The target is a cytochrome b5 heme-binding domain-containing protein from a flowering plant (Mesangiospermae).

Target sequence: MAAQGIADAVQAYTGLSPAAAFTVGEITLEQLRAYDGKDPAKSILIAIRGQVYDVSRGRLFYGPQGPYSLFAGRDASRALALMSFDLNDLTGDLEGLSPDELEVLQDWEEKFKERYPVVGHLPGENGTAGAQPDHEAEKA

Starting antibody Fv, with heavy (H:) and light (L:) chains each numbered sequentially: VH: QVQLVQSGAEVKKPGASVKVSCKASGYNFRRYRMHWVRQAPGQGLEWMGYIATHDGETKYNEKFKGKATMTSDTSASTAYMELSSLRSDDTAVYYCARSYLLINLLADYWGQGTTVTVSS VL: DIVMTQSPSTLSASVGDRVTITCKASQSIYNDLAWYQQKPGKAPKLLISDASKLQSGVPSRFSGSGSGTEFTLTISSLQPDDFATYFCQQYNDDSVTFGQGTKLEIK

Backbone model:
């Protein structure tokens, strides 16, 4: 990430233009934690239902001093469904959520897609995260 | 359909206070911030601050700290702004406007405005 | 604070004209720029978000362009309903600022 000192360093990061270039591909939750906004040379990333969003243009909210910095570098799926700012809800586990809570999550997901580019996905989430069955149906 | 309906015009004397309301309907009130924006006669738009309606967090333009107090009542889907120690230069139209909570500070819908007139 | 400077302050034009209004930011705001139309006695109306995204119900003669520090609002063929004051707003930081406005008057 040698050229990440430049604010729009997507070209240095990937060799492509900022609007089209930046991607991380498949990324684990552990790797995602490095994109929490604390390193100004790195993008800020949030995972929502298996998709990884680049929220760097939202540094106002997700940067270290922002009101929603807890989401940076984390899976925010459950927290968004619940409208929760509790660290214990920073997980992709949607077990026990009501249909209304899942609809809230879908609404947030649509808003994030409208503003922030999708730049990667979590393992096992290759384009099918939103179709994953209810956790109870899978395990029960 | 989204609506932001503000309380009616107010005429006040210097030193009084005023509380303007902004009642929201047609959307999920807790998913938005409510901004307050001032427009003095013949002037441009001046951002006063916002309140995040889900937890009451506020941010004020420094110029209005101590002058304005922003609150909300989620059960009534209503935001309030109180102006204290009114002076003649507080005469203006005051608008409420919403922005989507986690996304940006874009003011995508505005109330009709409330005229506050401060005169001796 | 990010200062937004609009030009011109007043623009006289005729129906059918192409007009351009410019907004300049004191630092990069990427494309976090909105354009509003305000008619006398009315609240501002959002026309364009993210520098170039036309809002639903806004006529296609309106367009926006730019990124970084310089942005334009263009009306391709001015109509009588378009005479109003236009404001830009930045939303790149927590200090929300508006341009001072451009009054578009009939010539």
């Amino acid at each position: 990430m040698a050229a990440q000192g430049i604010a729009d360093a997507v070209q240095a990061y990937t060799g492509l233009s900022p609007a089209a270039a930046f991607t991380v591909g498949e990324i684990t939750l552990e790797q995602l934690r490095a994109y929490d906004g604390k390193d100004p040379a790195k993008s800020i990333l949030i995972a929502i239902r298996g998709q990884v969003y680049d929220v760097s243009r939202g540094r106002l909210f997700y940067g270290p001093q922002g009101p929603y910095s807890l989401f940076a570098g984390r899976d925010a799926s459950r927290a968004l469904a619940l409208m929760s700012f509790d660290l214990n809800d920073l997980t992709g586990d949607l077990e026990g959520l009501s249909p209304d809570e899942l609809e809230v999550l879908q609404d947030w997901e649509e808003k994030f897609k409208e503003r922030y580019p999708v730049v990667g996905h979590l393992p096992g989430e290759n384009g099918t995260a939103g179709a994953q069955p209810d956790h109870e149906a899978e395990k029960a | 359909q989204v609506q932001l309906v503000q309380s009616g015009a107010e005429v006040k004397k210097p030193g009084a206070s005023v509380k303007v309301s902004c009642k929201a309907s047609g959307y999920n009130f807790r998913r938005y911030r409510m901004h307050w924006v001032r427009q003095a006669p013949g002037q441009g738009l001046e951002w006063m601050g916002y309140i995040a309606t889900h937890d009451g967090e506020t941010k004020y333009n420094e110029k209005f700290k101590g002058k304005a107090t922003m609150t909300s009542d989620t059960s009534a889907s209503t935001a309030y702004m109180e102006l204290s120690s009114l002076r003649s230069d507080d005469t203006a139209v005051y608008y409420c406007a919403r922005s989507y909570l986690l996304i940006n500070l874009l003011a995508d819908y505005w109330g009709q405005g409330t005229t506050v007139t401060v005169s001796s | 604070d990010i200062v937004m400077t609009q030009s011109p302050s007043t623009l006289s034009a005729s129906v059918g004209d192409r007009v351009t209004i410019t907004c300049k930011a004191s630092q990069s705001i990427y494309n976090d720029l909105a354009w509003y139309q305000q008619k006398p006695g009315k609240a501002p109306k959002l026309l364009i978000s993210d520098a170039s995204k036309l809002q639903s119900g806004v006529p296609s003669r309106f367009s926006g362009s730019g990124s970084g520090t310089e942005f334009t609002l263009t009306i391709s063929s001015l109509q009588p309903d378009d005479f109003a004051t236009y404001f830009c707003q930045q939303y790149n930081d927590d200090s929300v600022t508006f341009g001072q406005g451009t009054k578009l008057e009939i010539k």

All structures here are predicted, and every outcome reflects a computed assessment of the interface rather than a measurement.

## Variant 1

With H:N104->T and L:N92->Y, the design ranks higher than the starting Fv. In CDR-H3, threonine rests against target R115 as asparagine did. In CDR-L3, tyrosine grazes target L60 where asparagine had no steady partner, while L:D94 loses its contact with that leucine. These small changes do not clearly explain the gain. Both replacements are kept, and this design becomes the reference, the running best on which the next variant is built.

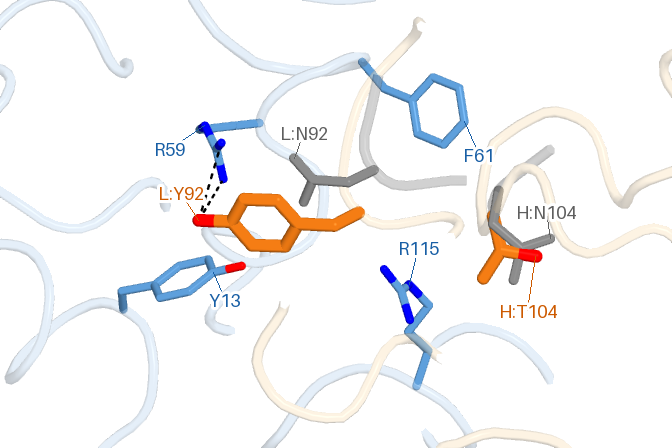
L:N92->Y and H:N104->T near target Y13, R59, F61 and R115, with old side chains gray, new ones orange and target residues blue. Here and below, any dashes link polar atoms that lie close in one sampled model; the text goes by what most predictions agree on, which may be fewer bonds.

## Variant 2

Combining H:R31->M, H:E57->V and L:D93->S gives a variant that ranks higher. H:R31 lay against target V104 and W108 and formed a salt bridge with D107. Methionine gives up the bridge but touches all three and adds target M83, plausibly a good use of a flexible, nonpolar side chain. H:V57 has no steady contact, L:S93 stays marginal, and L:D94 regains target L60. The credit cannot be divided, and all three replacements enter the reference.

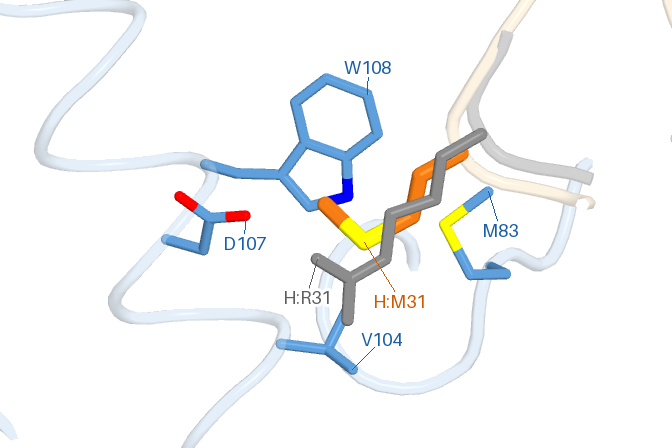
H:R31->M beside target M83, V104, D107 and W108.

## Variant 3

H:M31->K, L:Y30->G and L:D32->E together rank lower, so the reference stands. Lysine restores the salt bridge to target D107, and glutamate keeps those to target R57 and R115. However, glycine loses the tyrosine's contact with target Y13, while H:T104 and H:L105 come away from target R115 and L60, respectively. Lost packing or a charge beside nonpolar residues may outweigh the added bridge.

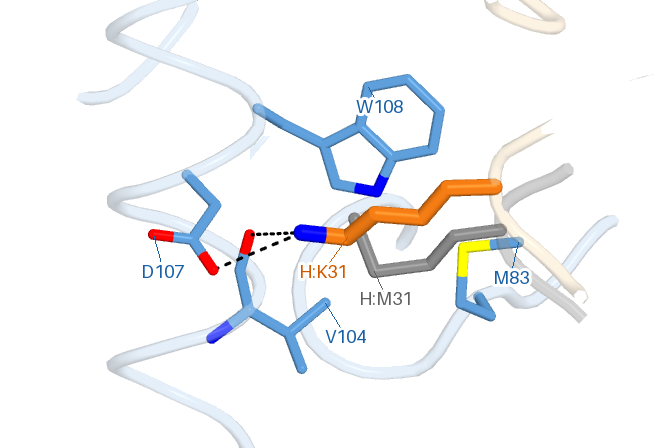
H:M31->K with target M83, V104, D107 and W108.

## Variant 4

The pair L:Y30->H and L:N31->Y ranks about level with the reference and is not kept. Histidine drops the contact with target Y13, and the new tyrosine only brushes target R57, to which asparagine was hydrogen bonded. Neither of these CDR-L1 interactions seems essential.

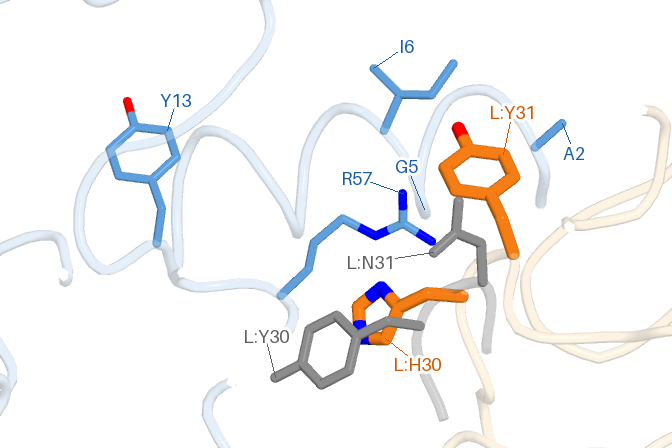
L:Y30->H and L:N31->Y near target I6, Y13 and R57.

## Variant 5

After H:R30->V and H:L101->V, the design ranks lower and is set aside. H:R30 only skimmed target L82 and M83, and valine still skims M83. H:V101 meets target Y68 as leucine did, and H:H54 even gains a hydrogen bond to that tyrosine. The contacts leave the decline unexplained.

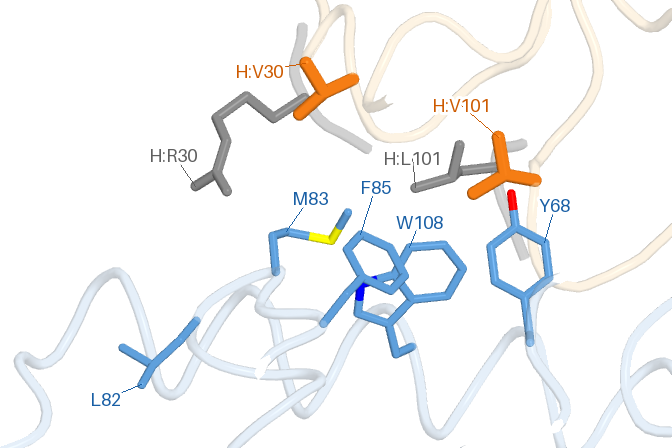
H:L101->V and H:R30->V with target Y68, L82, M83, F85 and W108.

## Variant 6

This variant carries H:R30->I, H:M31->F and H:R33->E, and it ranks far lower. Isoleucine settles against target M83, and phenylalanine covers much of methionine's patch. Glutamate, though, loses the arginine's hydrogen bond to target Y68. In CDR-H3, H:L102 gains packing with target Y62 but leaves F112, and H:I103 leaves target W108. The charge reversal or the rigid ring may disturb how this loop sits. None of the three is kept.

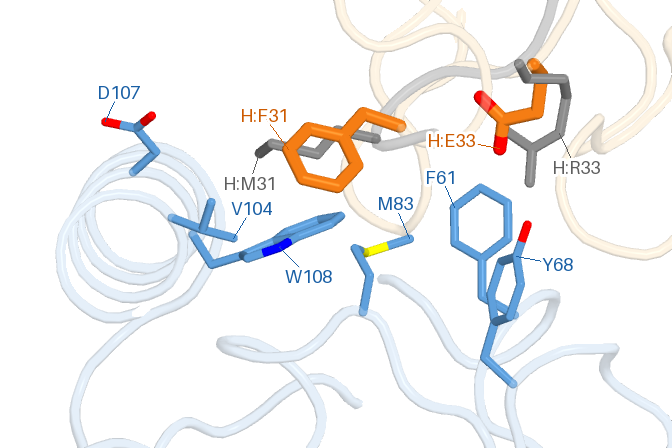
H:M31->F and H:R33->E among target F61, Y68, M83, V104 and W108.

## Variant 7

H:L102->E, L:D32->N and L:Y92->F leave the design ranking far lower, and are discarded. H:L102 sat among target Y68, F71, W108 and F112. Glutamate finds hydrogen bonds to target Y62 and Y116 and a salt bridge to R115, but abandons most of those original rings. Burying a carboxylate means stripping away its water, a cost the new bonds may not repay. L:N32 also trades salt bridges with target R57 and R115 for hydrogen bonds, while L:F92 stays peripheral.

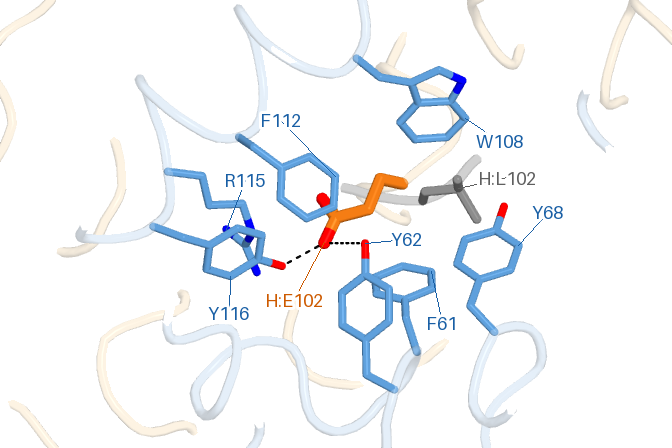
H:L102->E amid target Y62, Y68, W108, F112, R115 and Y116.

## Variant 8

The set H:H54->W, H:L102->I and L:S93->F ranks far lower than the reference, which is unchanged. Tryptophan extends histidine's contact with target F85 to F71, M83 and S84. Isoleucine retains the backbone hydrogen bond to target Y62 but loses F71, and L:F93 only grazes target R57 and L60. Isoleucine branches nearer the backbone than leucine and may fit the aromatic pocket poorly, or tryptophan may crowd its rim.

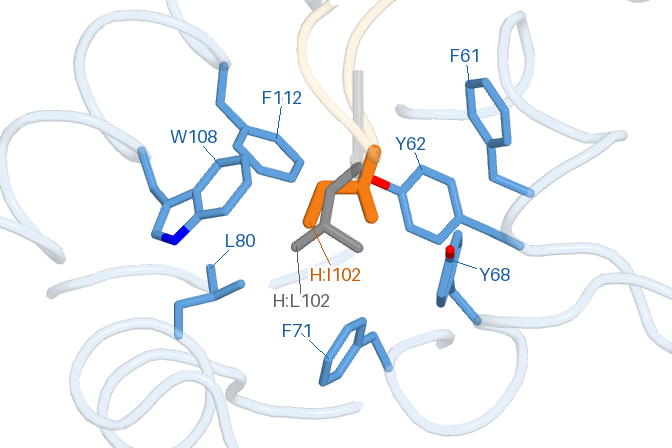
H:L102->I with target Y62, Y68, F71, W108 and F112.

## Variant 9

With H:I103->V, L:Y30->W and L:Y92->K, the rank is essentially unchanged, so the reference stays. Valine loses target W108 but preserves isoleucine's contacts with K111, F112 and R115, suggesting that a smaller aliphatic residue suffices. L:W30 lies against target R57 instead of Y13, and L:K92 remains at the fringe of target L60.

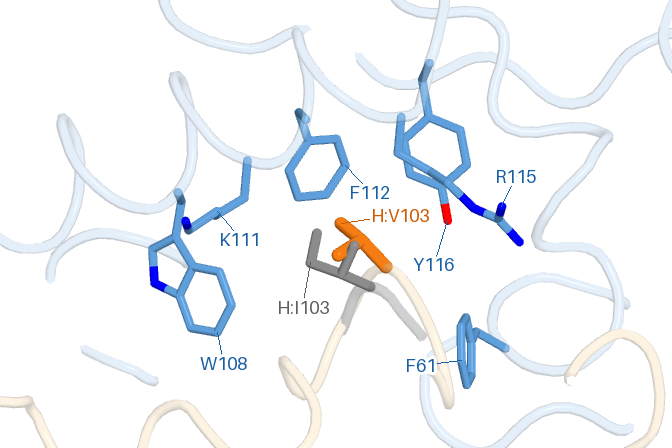
H:I103->V beside target W108, K111, F112 and R115.

## Variant 10

Introducing H:L102->F, H:T104->P and L:D50->F makes the design rank far lower. H:F102 reaches target L80, M83 and F85 but leaves F112. Proline keeps target R115 and adds F61, while H:L105 loses target L60 and F61. L:F50 cannot form the aspartate's salt bridges to target R57 and R115. An oversized pocket residue, a constrained loop and lost charge pairing are all plausible causes, and nothing is carried forward.

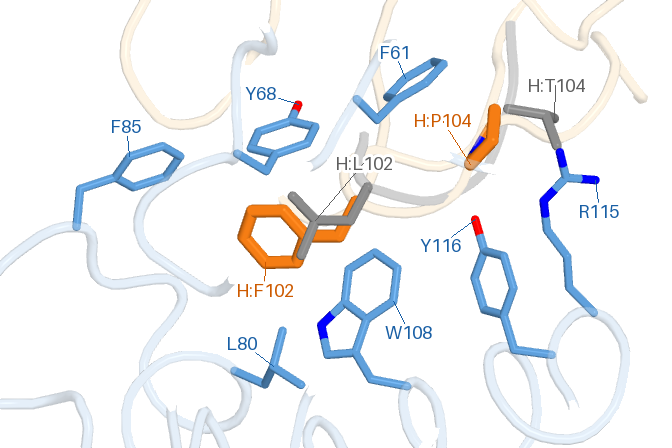
H:L102->F and H:T104->P near target F61, Y68, L80, F85, W108 and R115.

## Variant 11

The variant with H:Y100->D, H:L106->R and L:D94->W ranks higher. H:Y100 leaned on target W108 and K111, whereas aspartate makes a salt bridge with K111, which also gains a hydrogen bond from H:Y32. L:W94 spreads from target L60 onto F61 and P67, and H:R106, like the leucine, has no steady target contact. Charge pairing or broader nonpolar coverage may make up for some lost CDR-H3 packing. All three replacements join the reference.

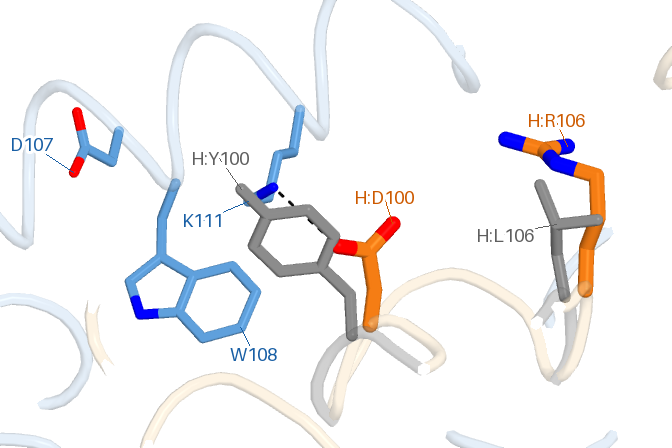
H:Y100->D and H:L106->R with target D107, W108 and K111.

## Variant 12

L:N31->D and L:W94->D rank on a par with the new reference and are not adopted. L:D31 turns a hydrogen bond with target R57 into a salt bridge. L:D94 gives up target F61 and P67, while H:L105 recovers target L60. Either these effects cancel or the tryptophan contributes little.

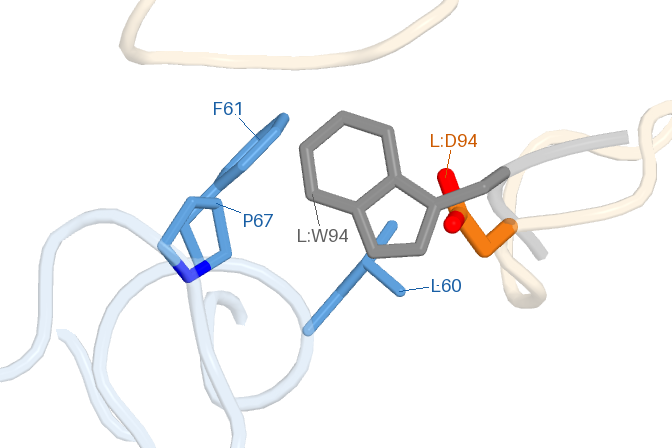
L:W94->D beside target L60, F61 and P67.

## Variant 13

Together, H:D100->G, L:D50->G and L:W94->P rank far lower and are dropped. The glycines erase the salt bridges from H:D100 to target K111 and from L:D50 to target R115. Supporting contacts from H:Y32 and H:T104 disappear too. Since proline still covers target L60, F61 and P67, the missing carboxylates look the likelier cause, although altered backbone flexibility could contribute.

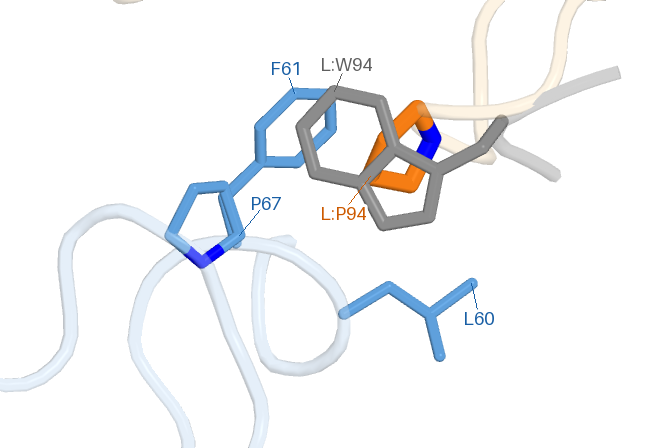
L:W94->P with target L60, F61 and P67.

## Variant 14

A design bearing H:R33->P, H:I103->F and L:Y92->A ranks far lower, leaving the reference in place. Proline touches target F61 and Y68 but lacks the arginine's hydrogen bond. Phenylalanine loses isoleucine's seat against target K111, F112 and R115 and makes only glancing contacts, while L:A92 stays marginal. The Fv shifts on the target, breaking the bridge from H:D100 to target K111 and the backbone bond from H:L102 to target Y62. The ring may be too large, or proline may distort CDR-H1.

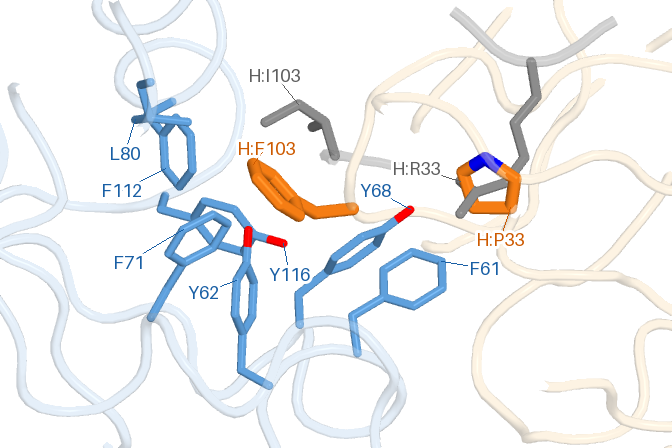
H:I103->F and H:R33->P among target F61, Y62, Y68, F112 and Y116.

## Variant 15

The rank holds about steady with H:T104->D and L:D32->E, and neither is retained. H:D104 adds a salt bridge to target R115 as L:E32 loses one, and L:N31 loses its hydrogen bond to target R57. One acidic group may be standing in for another around R115.

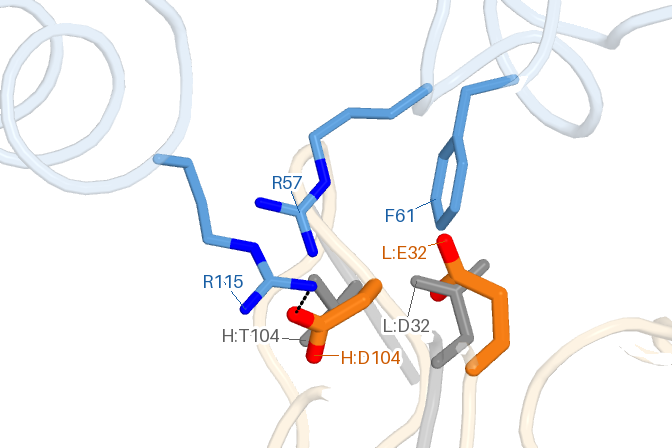
L:D32->E and H:T104->D near target R57, F61 and R115.

## Variant 16

L:Y30->S, L:W94->D and L:S95->N produce a variant that ranks alongside the reference without displacing it. Neither L:S30 nor L:N95 has a steady target contact, and nor did the residues they replace. Aspartate again gives up target F61 and P67 as H:L105 regains target L60, which strengthens the case that tryptophan is dispensable.

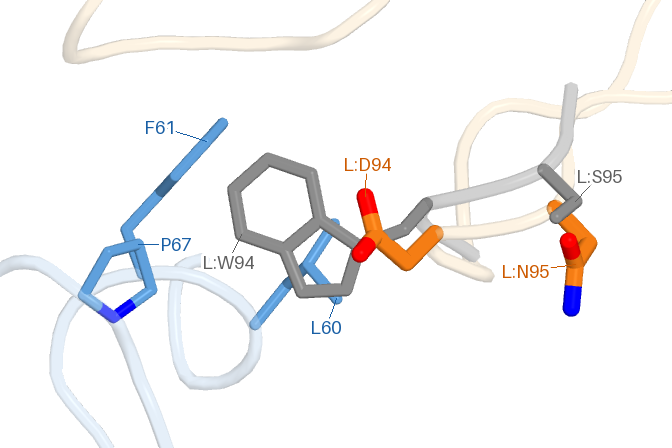
L:W94->D and L:S95->N beside target L60, F61 and P67.

## Variant 17

With H:R30->K, L:N31->D and L:W94->D, the design ranks about the same, and the reference is retained. Lysine keeps arginine's charge and faint contact with target M83, and the light chain contacts change as in variant 12. Because removing L:W94 is repeatedly tolerated, the gain in variant 11 probably owes more to its heavy chain replacements.

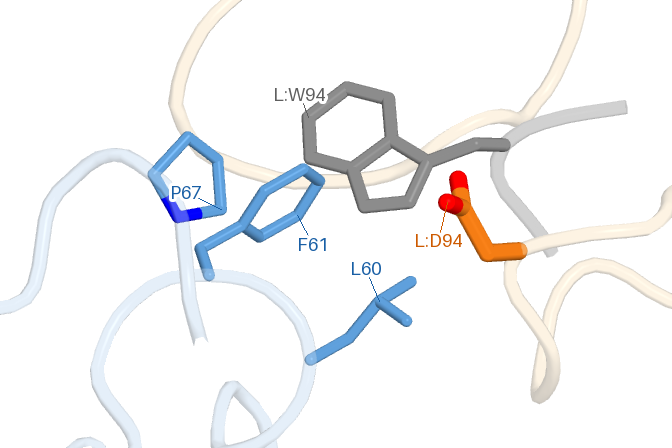
L:W94->D next to target L60, F61 and P67.

## The resulting design

The best design is variant 11, which ranks far higher than the start and has a confidently predicted interface. It carries H:R31->M, H:E57->V, H:Y100->D, H:N104->T, H:L106->R, L:N92->Y, L:D93->S and L:D94->W.

Final sequence: VH: QVQLVQSGAEVKKPGASVKVSCKASGYNFRMYRMHWVRQAPGQGLEWMGYIATHDGVTKYNEKFKGKATMTSDTSASTAYMELSSLRSDDTAVYYCARSDLLITLRADYWGQGTTVTVSS VL: DIVMTQSPSTLSASVGDRVTITCKASQSIYNDLAWYQQKPGKAPKLLISDASKLQSGVPSRFSGSGSGTEFTLTISSLQPDDFATYFCQQYYSWSVTFGQGTKLEIK

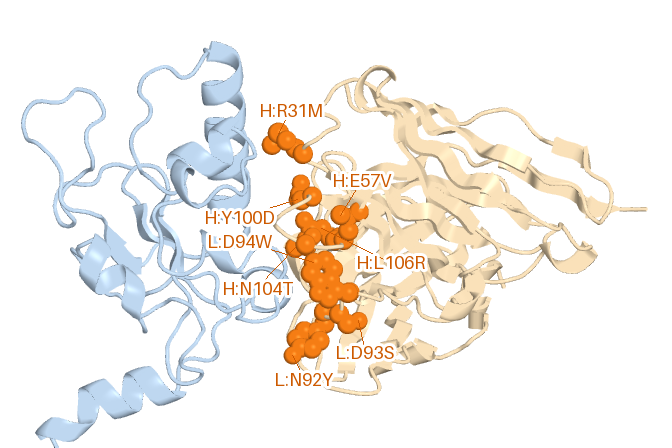
The whole final complex, with the target pale blue, the binder pale orange and side chains that differ from the start as orange spheres.

## What the target wants

Every variant combines replacements, so preferences at single positions are inferences. At the center, the predictions favor medium-sized aliphatic side chains against the target's aromatic rings: H:L102 among target Y68, F71 and W108, H:L101 against target Y68, and isoleucine or valine at H:103 beside target F112. Nearby, they favor H:M31 against target M83 and W108, and H:R33 hydrogen bonded to target Y68.

Around this core, they favor acidic partners for the target's basic residues: H:D100 for target K111, and L:D50 with either L:D32 or H:D104 for target R115. Positions L:30, L:31, L:92 and L:94 appear more permissive.

The predictions argue against putting a charge, a ring or a beta-branched residue at H:102, placing a ring at H:103, replacing H:R33, or stripping away those carboxylates. Extra contact alone is a poor guide, since several variants with bulkier residues touch new parts of the target and still rank far lower.